Side-chain replacements in an antibody Fv modelled against a RelE/ParE family toxin

The target was a type II toxin-antitoxin system RelE/ParE family toxin from Longimicrobium sp.

Target sequence: MARGLIWTDPVLEDIEELASTLERYSSAYSVTVVRALRKQAERLPLFPFSGRIVPEWGNPAYREVIVFRRYRLIYRLEPEVVIIETVQDTRIPLPGWH

Starting Fv, numbered sequentially along each chain: VH: EVQLQQSGPELVKPGASVKMSCKASGYRLEFYFMHWVKQKPGQGLEWIGYIYTLLDLIKYNEKFKGKATLTSDKSSSTAYMELSSLTSEDSAVYYCARDKTMEYWGQGTLVTVSA VL: DIVMTQSPATLSVTPGDRVSLSCRASQSSNNFVHWYRQKSHESPRLLIKYSTTLMSGIPSRFSGSGSGSDFTLSINSVEPEDVGVYYCQNPDPYPRTFGSGTKLEIK

Computed backbone of the complex, before any changes:
């Protein structure tokens, strides 16, 4: 059975920040990035293991897919749901906790 | 400059519905949360919900599910809220507010439900 | 829902007074609040975001502090233009909630 998909309020705030930052360069590029993030997130309920384990943390509960080789979509798997936890630019270090 | 212009006051009867608008200028509506907030006369602020158009996401305070319906139209740069099955408890000023910190606010729409 | 308890409900002061407005969350959550001021017949205005960050255009006499469940808005030296109702907001977790407000008025 396909899992549900949850966008946490913190990740939506991350996306608003990313989108507004990218808009300063190009509104069209900002839309392209965020819609690509959405499309990748929407596939995860059907393909929950398609992302790799986040290499910085080594915790198998947390996986990522990368959009345009730059934007990390980090998610956590639970039995019934995929939880989108964080969106981050790959050029910015993740926090060291796990 | 970011501005949120809300539609004018409404005088409506119990049982009716009302749809109010919040027109955004100075930015593209779809890139930011649009929140809605209720304030009854002489009372505090109550969060209704948000719409985030870029991701097609809407979230409601459970208290307002079935009462409020949030929509947006990016071609007109306008967010909407519809209130249904109005009662005197719905008489209030309703605000729209933009972004994750609710930094920019409209001037409010007064809704008066006369018994 | 997180209940945000503000105290005092009303604070009557003389210009020049130092004041502190309290906001307590019913649970320790994301460890921050936003502070707004609403003047009579106006929409709310964001003063301080994330508990401590003063918004552009807000006078430096305003400051915010606190963590966990206890938060404070301080005004070093109250001016007559500071009258209004002050609200704290817990933006996390769902749903967003506002405190009941502290009315600041001049004696």
């Amino acid at each position: 059975m396909a899992r549900g998909l949850i966008w946490t309020d913190p990740v939506l705030e991350d996306i608003e920040e990313l989108a507004s930052t990218l808009e300063r360069y190009s509104s069209a590029y900002s839309v392209t990035v965020v819609r690509a993030l959405r499309k990748q997130a929407e596939r995860l309920p059907l393909f929950p293991f398609s992302g790799r384990i986040v290499p910085e943390w080594g915790n198998p509960a947390y996986r990522e897919v990368i959009v345009f080789r730059r934007y990390r979509l980090i998610y956590r798997l639970e039995p019934e749901v995929v939880i989108i936890e964080t969106v981050q630019d790959t050029r910015i270090p993740l926090p060291g906790w796990h | 400059e970011v501005q949120l212009q809300q539609s004018g006051p409404e005088l409506v009867k119990p049982g009716a519905s009302v749809k109010m608008s919040c027109k955004a200028s100075g930015y593209r509506l779809e890139f930011y949360f649009m929140h809605w907030v209720k304030q009854k006369p002489g009372q505090g602020l109550e969060w209704i919900g948000y719409i985030y158009t870029l991701l097609d996401l809407i979230k409601y305070n459970e208290k307002f599910k079935g009462k409020a319906t949030l929509t947006s139209d990016k071609s007109s740069s306008t967010a909407y809220m519809e209130l249904s099955s109005l009662t005197s408890e719905d008489s209030a000023v309703y605000y729209c507010a933009r972004d994750k910190t609710m930094e920019y606010w409209g001037q409010g729409t007064l809704v008066t439900v006369s018994a | 829902d997180i209940v945000m308890t503000q105290s005092p409900a009303t604070l009557s002061v003389t210009p020049g007074d130092r004041v502190s407005l309290s906001c307590r969350a019913s649970q320790s959550s994301n460890n921050f609040v936003h502070w707004y001021r609403q003047k009579s017949h106006e929409s709310p205005r964001l003063l301080i975001k994330y508990s401590t960050t003063l918004m552009s255009g807000i006078p430096s006499r305003f400051s915010g502090s606190g963590s966990g469940s206890d938060f404070t808005l301080s005004i070093n030296s109250v001016e007559p233009e500071d009258v209004g109702v002050y609200y704290c907001q817990n933006p996390d977790p769902y749903p967003r909630t506002f405190g009941s407000g502290t009315k600041l008025e001049i004696k």

Every structure and binding outcome described here was predicted by computation rather than measured.

In round 1, light-chain D92→N was favored by the calculation and was carried forward. Both side chains only grazed target D9 and P10. Light-chain Y94 gained contact with D9, while heavy-chain L54 lost contact with target V31. Removing a negative charge near the acidic D9 may have eased repulsion.

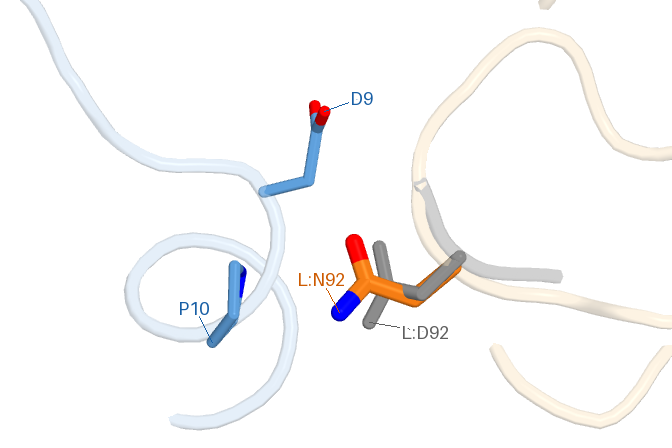
Light-chain D92→N near target D9 and P10, with the old side chain gray, the new one orange and target residues blue. In every panel, a dashed line is a polar contact in that particular model; the text counts only contacts that most of the models share.

In round 2, heavy-chain R28→T left the modelled interaction essentially unchanged and was not kept. The arginine had hydrogen-bonded to target S27, whereas threonine only brushed E23 and V31. Heavy-chain E30 gained a salt bridge to target R35 and heavy-chain Y32 a hydrogen bond to E23. Heavy-chain F31 left target E23, S27 and S30 and reached V34, so gains and losses may have cancelled.

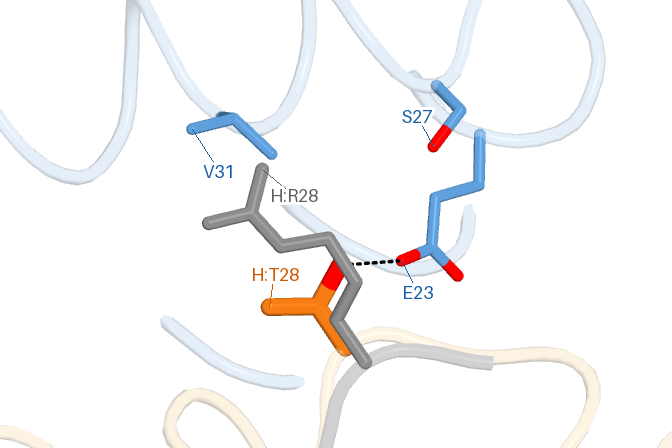
Heavy-chain R28→T with target E23, S27 and V31, the old binder superimposed on the new pose.

Round 3 tested heavy-chain K100→D, which the calculation strongly disfavored. In CDR-H3, the lysine had lain against target E13 and E16, with a backbone hydrogen bond to E16 and a salt bridge to E17. The variant could not be placed reliably, plausibly because it brought a negative charge to this cluster of glutamates.

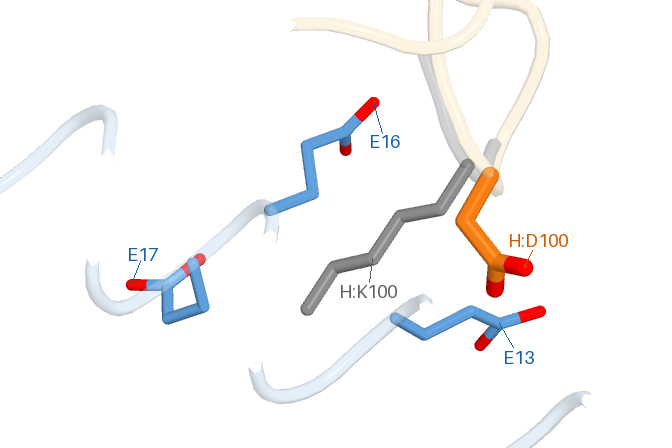
Heavy-chain K100→D superimposed on the earlier pose, with target E13, E16 and E17.

With heavy-chain Y50→G + L55→F + D56→G in round 4, the modelled interaction became much weaker. In CDR-H2, Y50 had hydrogen-bonded to target D9, L55 had rested against I15, V34 and R38, and D56 had formed a salt bridge with R38. No dependable complex emerged. Losing polar partners or crowding the leucine site could each have contributed, but the effects were not separable.

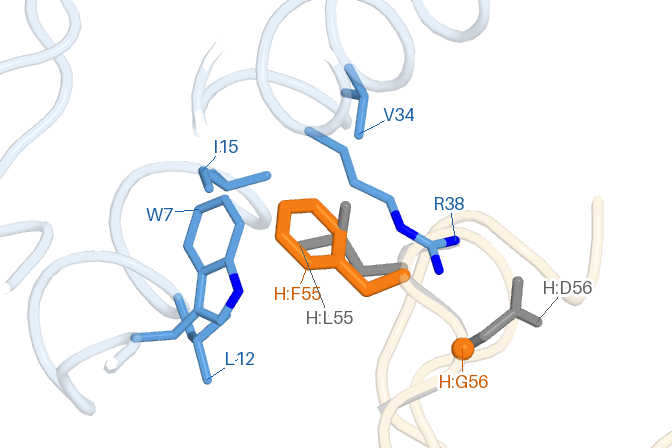
Heavy-chain L55→F + D56→G with target W7, L12, I15, V34 and R38.

Round 5 combined heavy-chain F31→N + F33→M + K100→E and was heavily disfavored by the calculation. In CDR-H1, F31 had covered target A19, E23, S27, S30 and V31, and F33 had lain against L12, E13 and E16. The variant's placement was uncertain. It lacked both rings and reversed the charge facing the glutamates, so no single cause could be assigned.

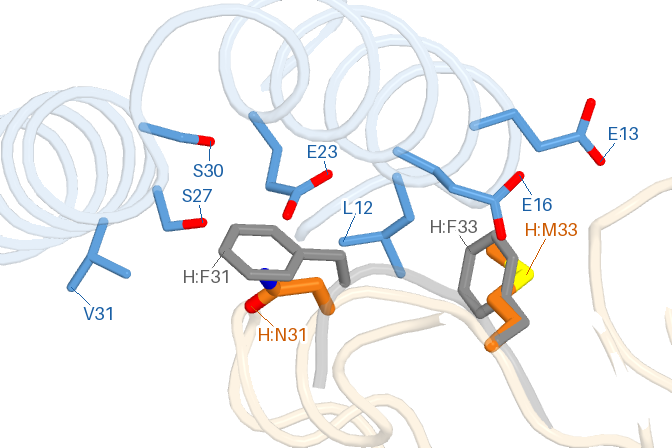
Heavy-chain F31→N + F33→M superimposed on the earlier pose, with target residues including L12, E16, E23 and V31.

In round 6, heavy-chain Y50→F + L54→Y + L55→I greatly weakened the modelled interaction. Phenylalanine lacked the hydroxyl that had bonded to target D9, and the two leucines beside target V34 gave way to a bulkier and a differently branched side chain. No reliable pose resulted, suggesting that hydrophobic character alone was not enough in this loop.

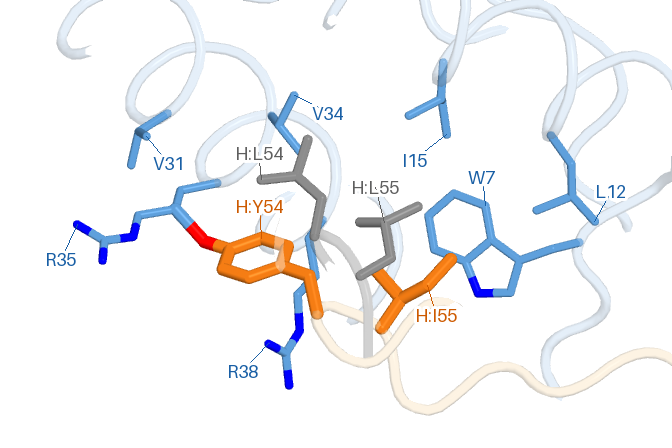
Heavy-chain L54→Y + L55→I with target residues including I15, V31, V34 and R38.

Heavy-chain R28→N + F31→E + L55→V, in round 7, was sharply disfavored by the calculation. The model found no convincing arrangement. Glutamate would have put a charge on the partly nonpolar patch near target E23, and valine might have fallen short of target I15 and V34. Neither effect was isolated from the loss of the arginine that had bonded to S27.

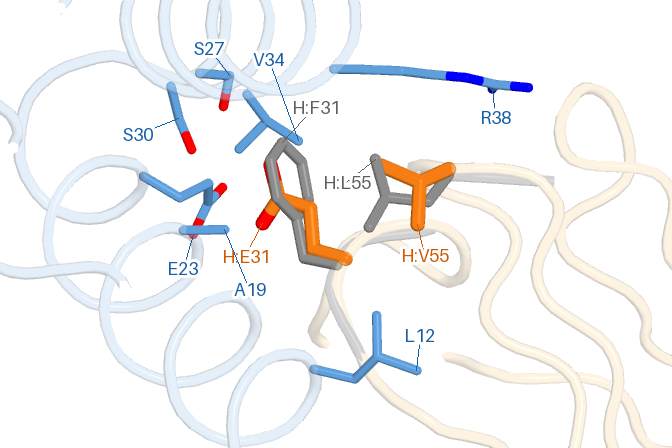
Heavy-chain F31→E + L55→V superimposed on the earlier pose, with target residues including A19, E23, V34 and R38.

In round 8, heavy-chain L57→N made no appreciable difference to the modelled interaction and was set aside. Asparagine touched target L12, as leucine had. Heavy-chain L55 gained contact with target W7, and heavy-chain F31 lost S27. Position 57 thus appeared to tolerate a polar side chain of similar size.

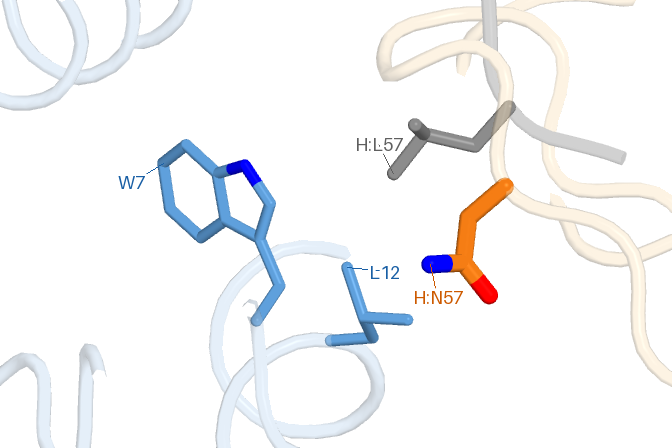
Heavy-chain L57→N beside target W7 and L12.

Round 9 introduced heavy-chain D56→G + K100→S + light-chain Y94→L, and the modelled interaction was far weaker. The side chains that had formed salt bridges with target R38 and E17 were gone, as was the ring against D9. The complex could not be modelled with confidence, and this round alone did not reveal which replacement was responsible.

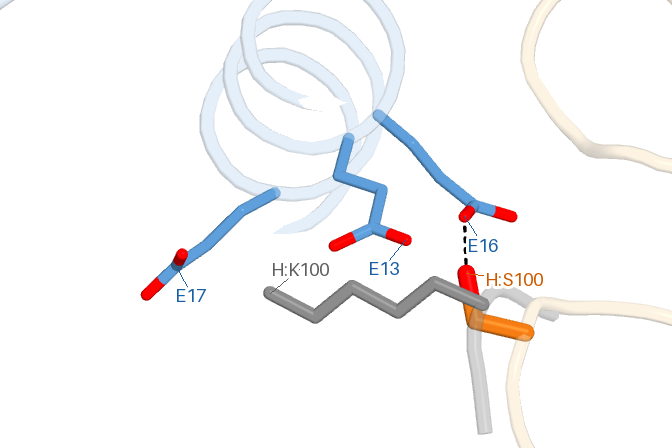
Heavy-chain K100→S with target E13, E16 and E17.

In round 10, the calculation strongly disfavored heavy-chain F33→Y. Adding just a hydroxyl to the ring that had lain against target L12, E13 and E16 left no trustworthy pose. The site may have lacked either the room or a bonding partner for that group.

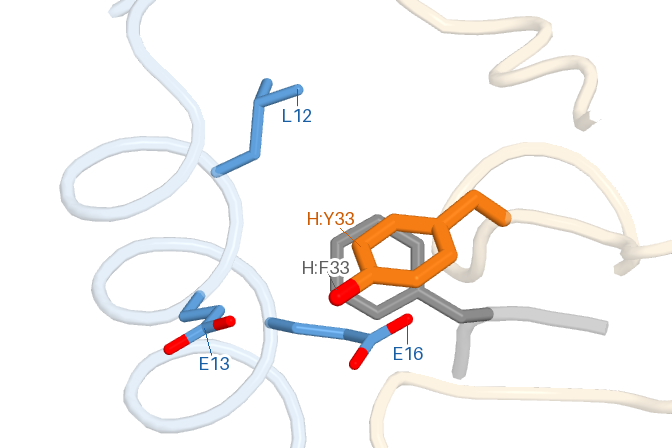
Heavy-chain F33→Y with target L12, E13 and E16.

Heavy-chain F33→M, in round 11, weakened the modelled interaction. Methionine kept the backbone hydrogen bond to target E16 but lost the packing against L12, E13 and E16. Heavy-chain Y50 and Y52 moved against L12, while Y52 lost its packing on E16 and heavy-chain L55 left V34. Together with round 10, this suggested a site closely fitted to a flat, unsubstituted ring.

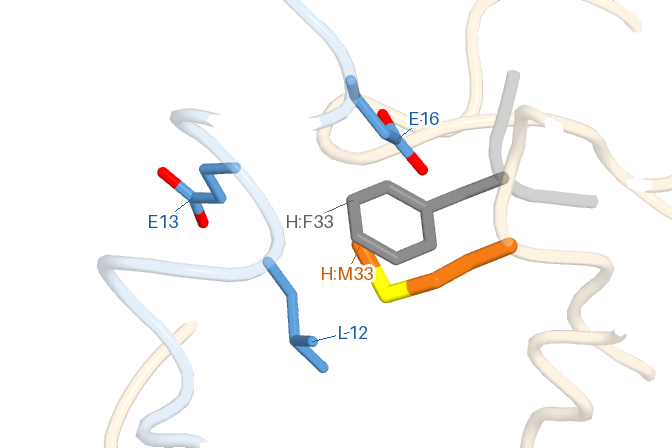
Heavy-chain F33→M with target L12, E13 and E16.

Round 12 tested heavy-chain K100→S alone, and the modelled interaction became much weaker. Serine was too short to replace the lysine's contacts with target E13, E16 and E17, and no reliable complex formed. Since a neutral residue fared poorly too, repulsion was probably not the whole explanation in round 3; the lysine's charge, length or both seemed necessary. This replacement could by itself have accounted for round 9.

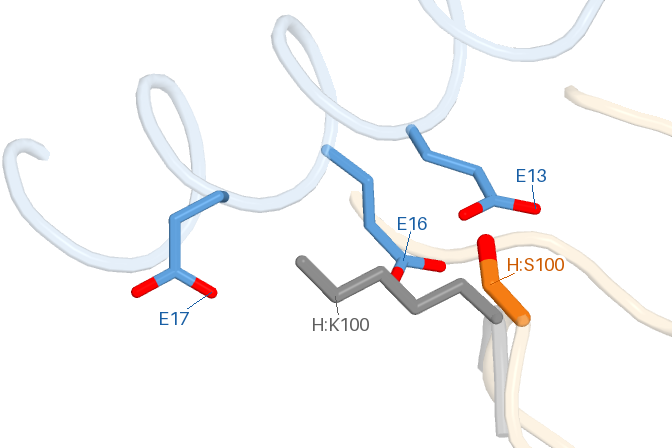
Heavy-chain K100→S superimposed on the earlier pose, with target E13, E16 and E17.

In round 13, light-chain Y94→L strengthened the modelled interaction and joined D92→N in the best design so far. Leucine lay against target D9, as tyrosine had. An unfavorable approach between heavy-chain K74 and target R35, both positive, disappeared, but so did the salt bridge from heavy-chain D56 to R38. These contacts did not clearly explain the gain.

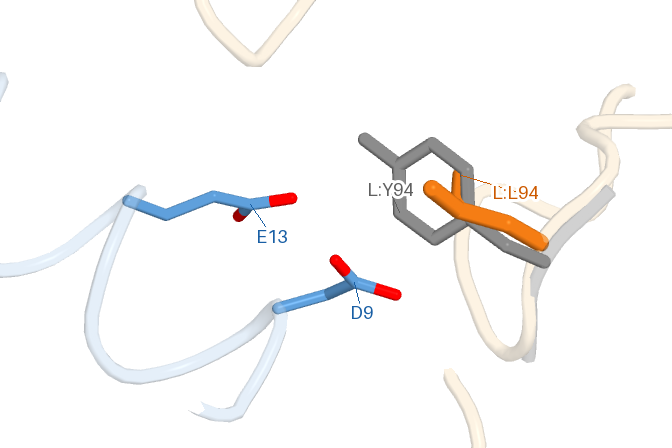
Light-chain Y94→L with target D9 and E13.

Heavy-chain D56→N was disfavored by the calculation in round 14. The aspartate had by then only skimmed target R38, and asparagine made closer contact but carried no complementary charge. Heavy-chain K74 again approached target R35, and heavy-chain K59 lost a salt bridge to D9. A negative charge near R38 may have helped even without a direct salt bridge.

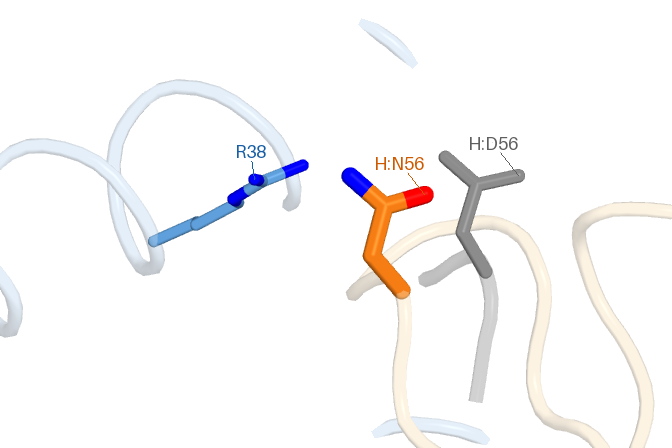
Heavy-chain D56→N beside target R38.

In round 15, heavy-chain Y52→L gave a weaker modelled interaction. Tyrosine had rested against target E16, whereas leucine contacted L12 instead. The salt bridge from heavy-chain D56 to R38 returned, and heavy-chain Y32 and L54 gained hydrogen bonds, but heavy-chain F31 lost S27 and K59 lost D9. The aromatic contact with E16 may have mattered more than the new bonds.

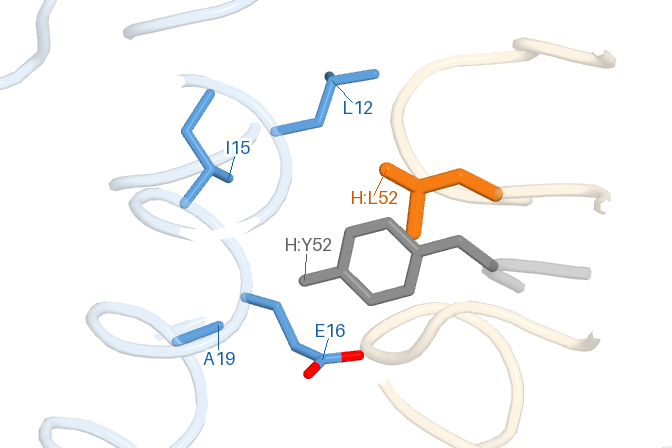
Heavy-chain Y52→L with target L12, I15, E16 and A19.

Round 16 combined heavy-chain R28→T + F31→L + L54→S, which was favored by the calculation and was kept. Position 28 exchanged its hydrogen bond to target S27 for backbone and side-chain bonds to E23. L31 retained contact with A19, E23, S30 and V31, trading S27 for V34. Position 54 gave up V34 and made a backbone hydrogen bond to R38.

As in round 2, heavy-chain E30 paired with target R35 and heavy-chain Y32 bonded to E23, while the salt bridge from heavy-chain K59 to D9 was lost. R28→T had been neutral alone, so the smaller leucine or serine may have let the loops settle more closely, although neither was tested separately.

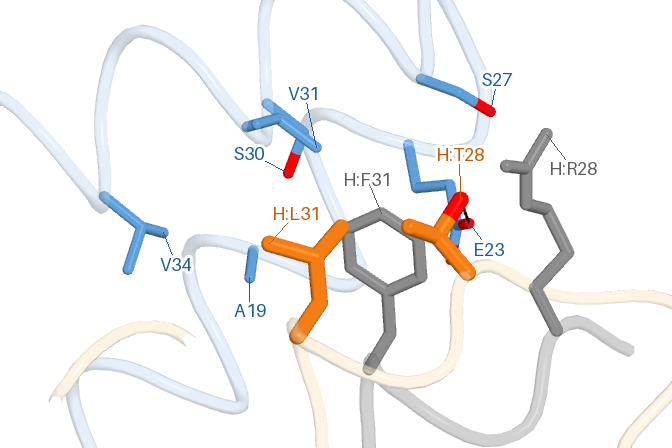
Heavy-chain F31→L + R28→T with target A19, E23, S27, S30, V31 and V34.

The round 16 design was the best overall, with a confidently modelled interface and a predicted interaction far stronger than at the start. It carried light-chain D92→N + Y94→L and heavy-chain R28→T + F31→L + L54→S.

Final sequences: VH: EVQLQQSGPELVKPGASVKMSCKASGYTLELYFMHWVKQKPGQGLEWIGYIYTSLDLIKYNEKFKGKATLTSDKSSSTAYMELSSLTSEDSAVYYCARDKTMEYWGQGTLVTVSA VL: DIVMTQSPATLSVTPGDRVSLSCRASQSSNNFVHWYRQKSHESPRLLIKYSTTLMSGIPSRFSGSGSGSDFTLSINSVEPEDVGVYYCQNPNPLPRTFGSGTKLEIK

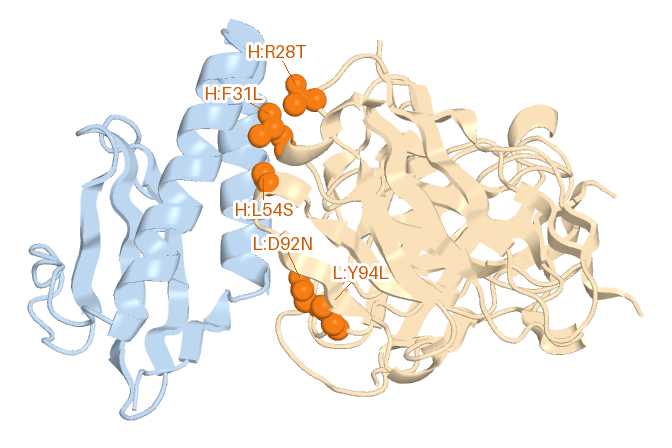
The whole final complex, with the target pale blue, the binder pale orange and side chains that differ from the start as orange spheres.

The predictions favored a binder that matched the charges on this largely helical surface and covered the nonpolar patches between them. The acidic stretch of target E13, E16 and E17 called for a long, positive side chain at heavy-chain K100, supported in the final model by light-chain R96 and Y50 at E13. Around target L12 and E16, phenylalanine was preferred at heavy-chain 33 and tyrosine at 52. Near target D9, the favored light-chain residues were neutral N92 and L94.

Further along, heavy-chain T28 and Y32 supplied hydrogen bonds to target E23, and acidic heavy-chain E30 and D56 met R35 and R38. Heavy-chain L31 and L55 covered target A19, V31, V34, I15 and W7, with a small serine accepted at 54, though these positions were only varied in combinations. The predictions argued against an acidic or short residue at heavy-chain 100, an added hydroxyl or a flexible chain at 33, leucine in place of the ring at 52, and loss of the negative charge at 56.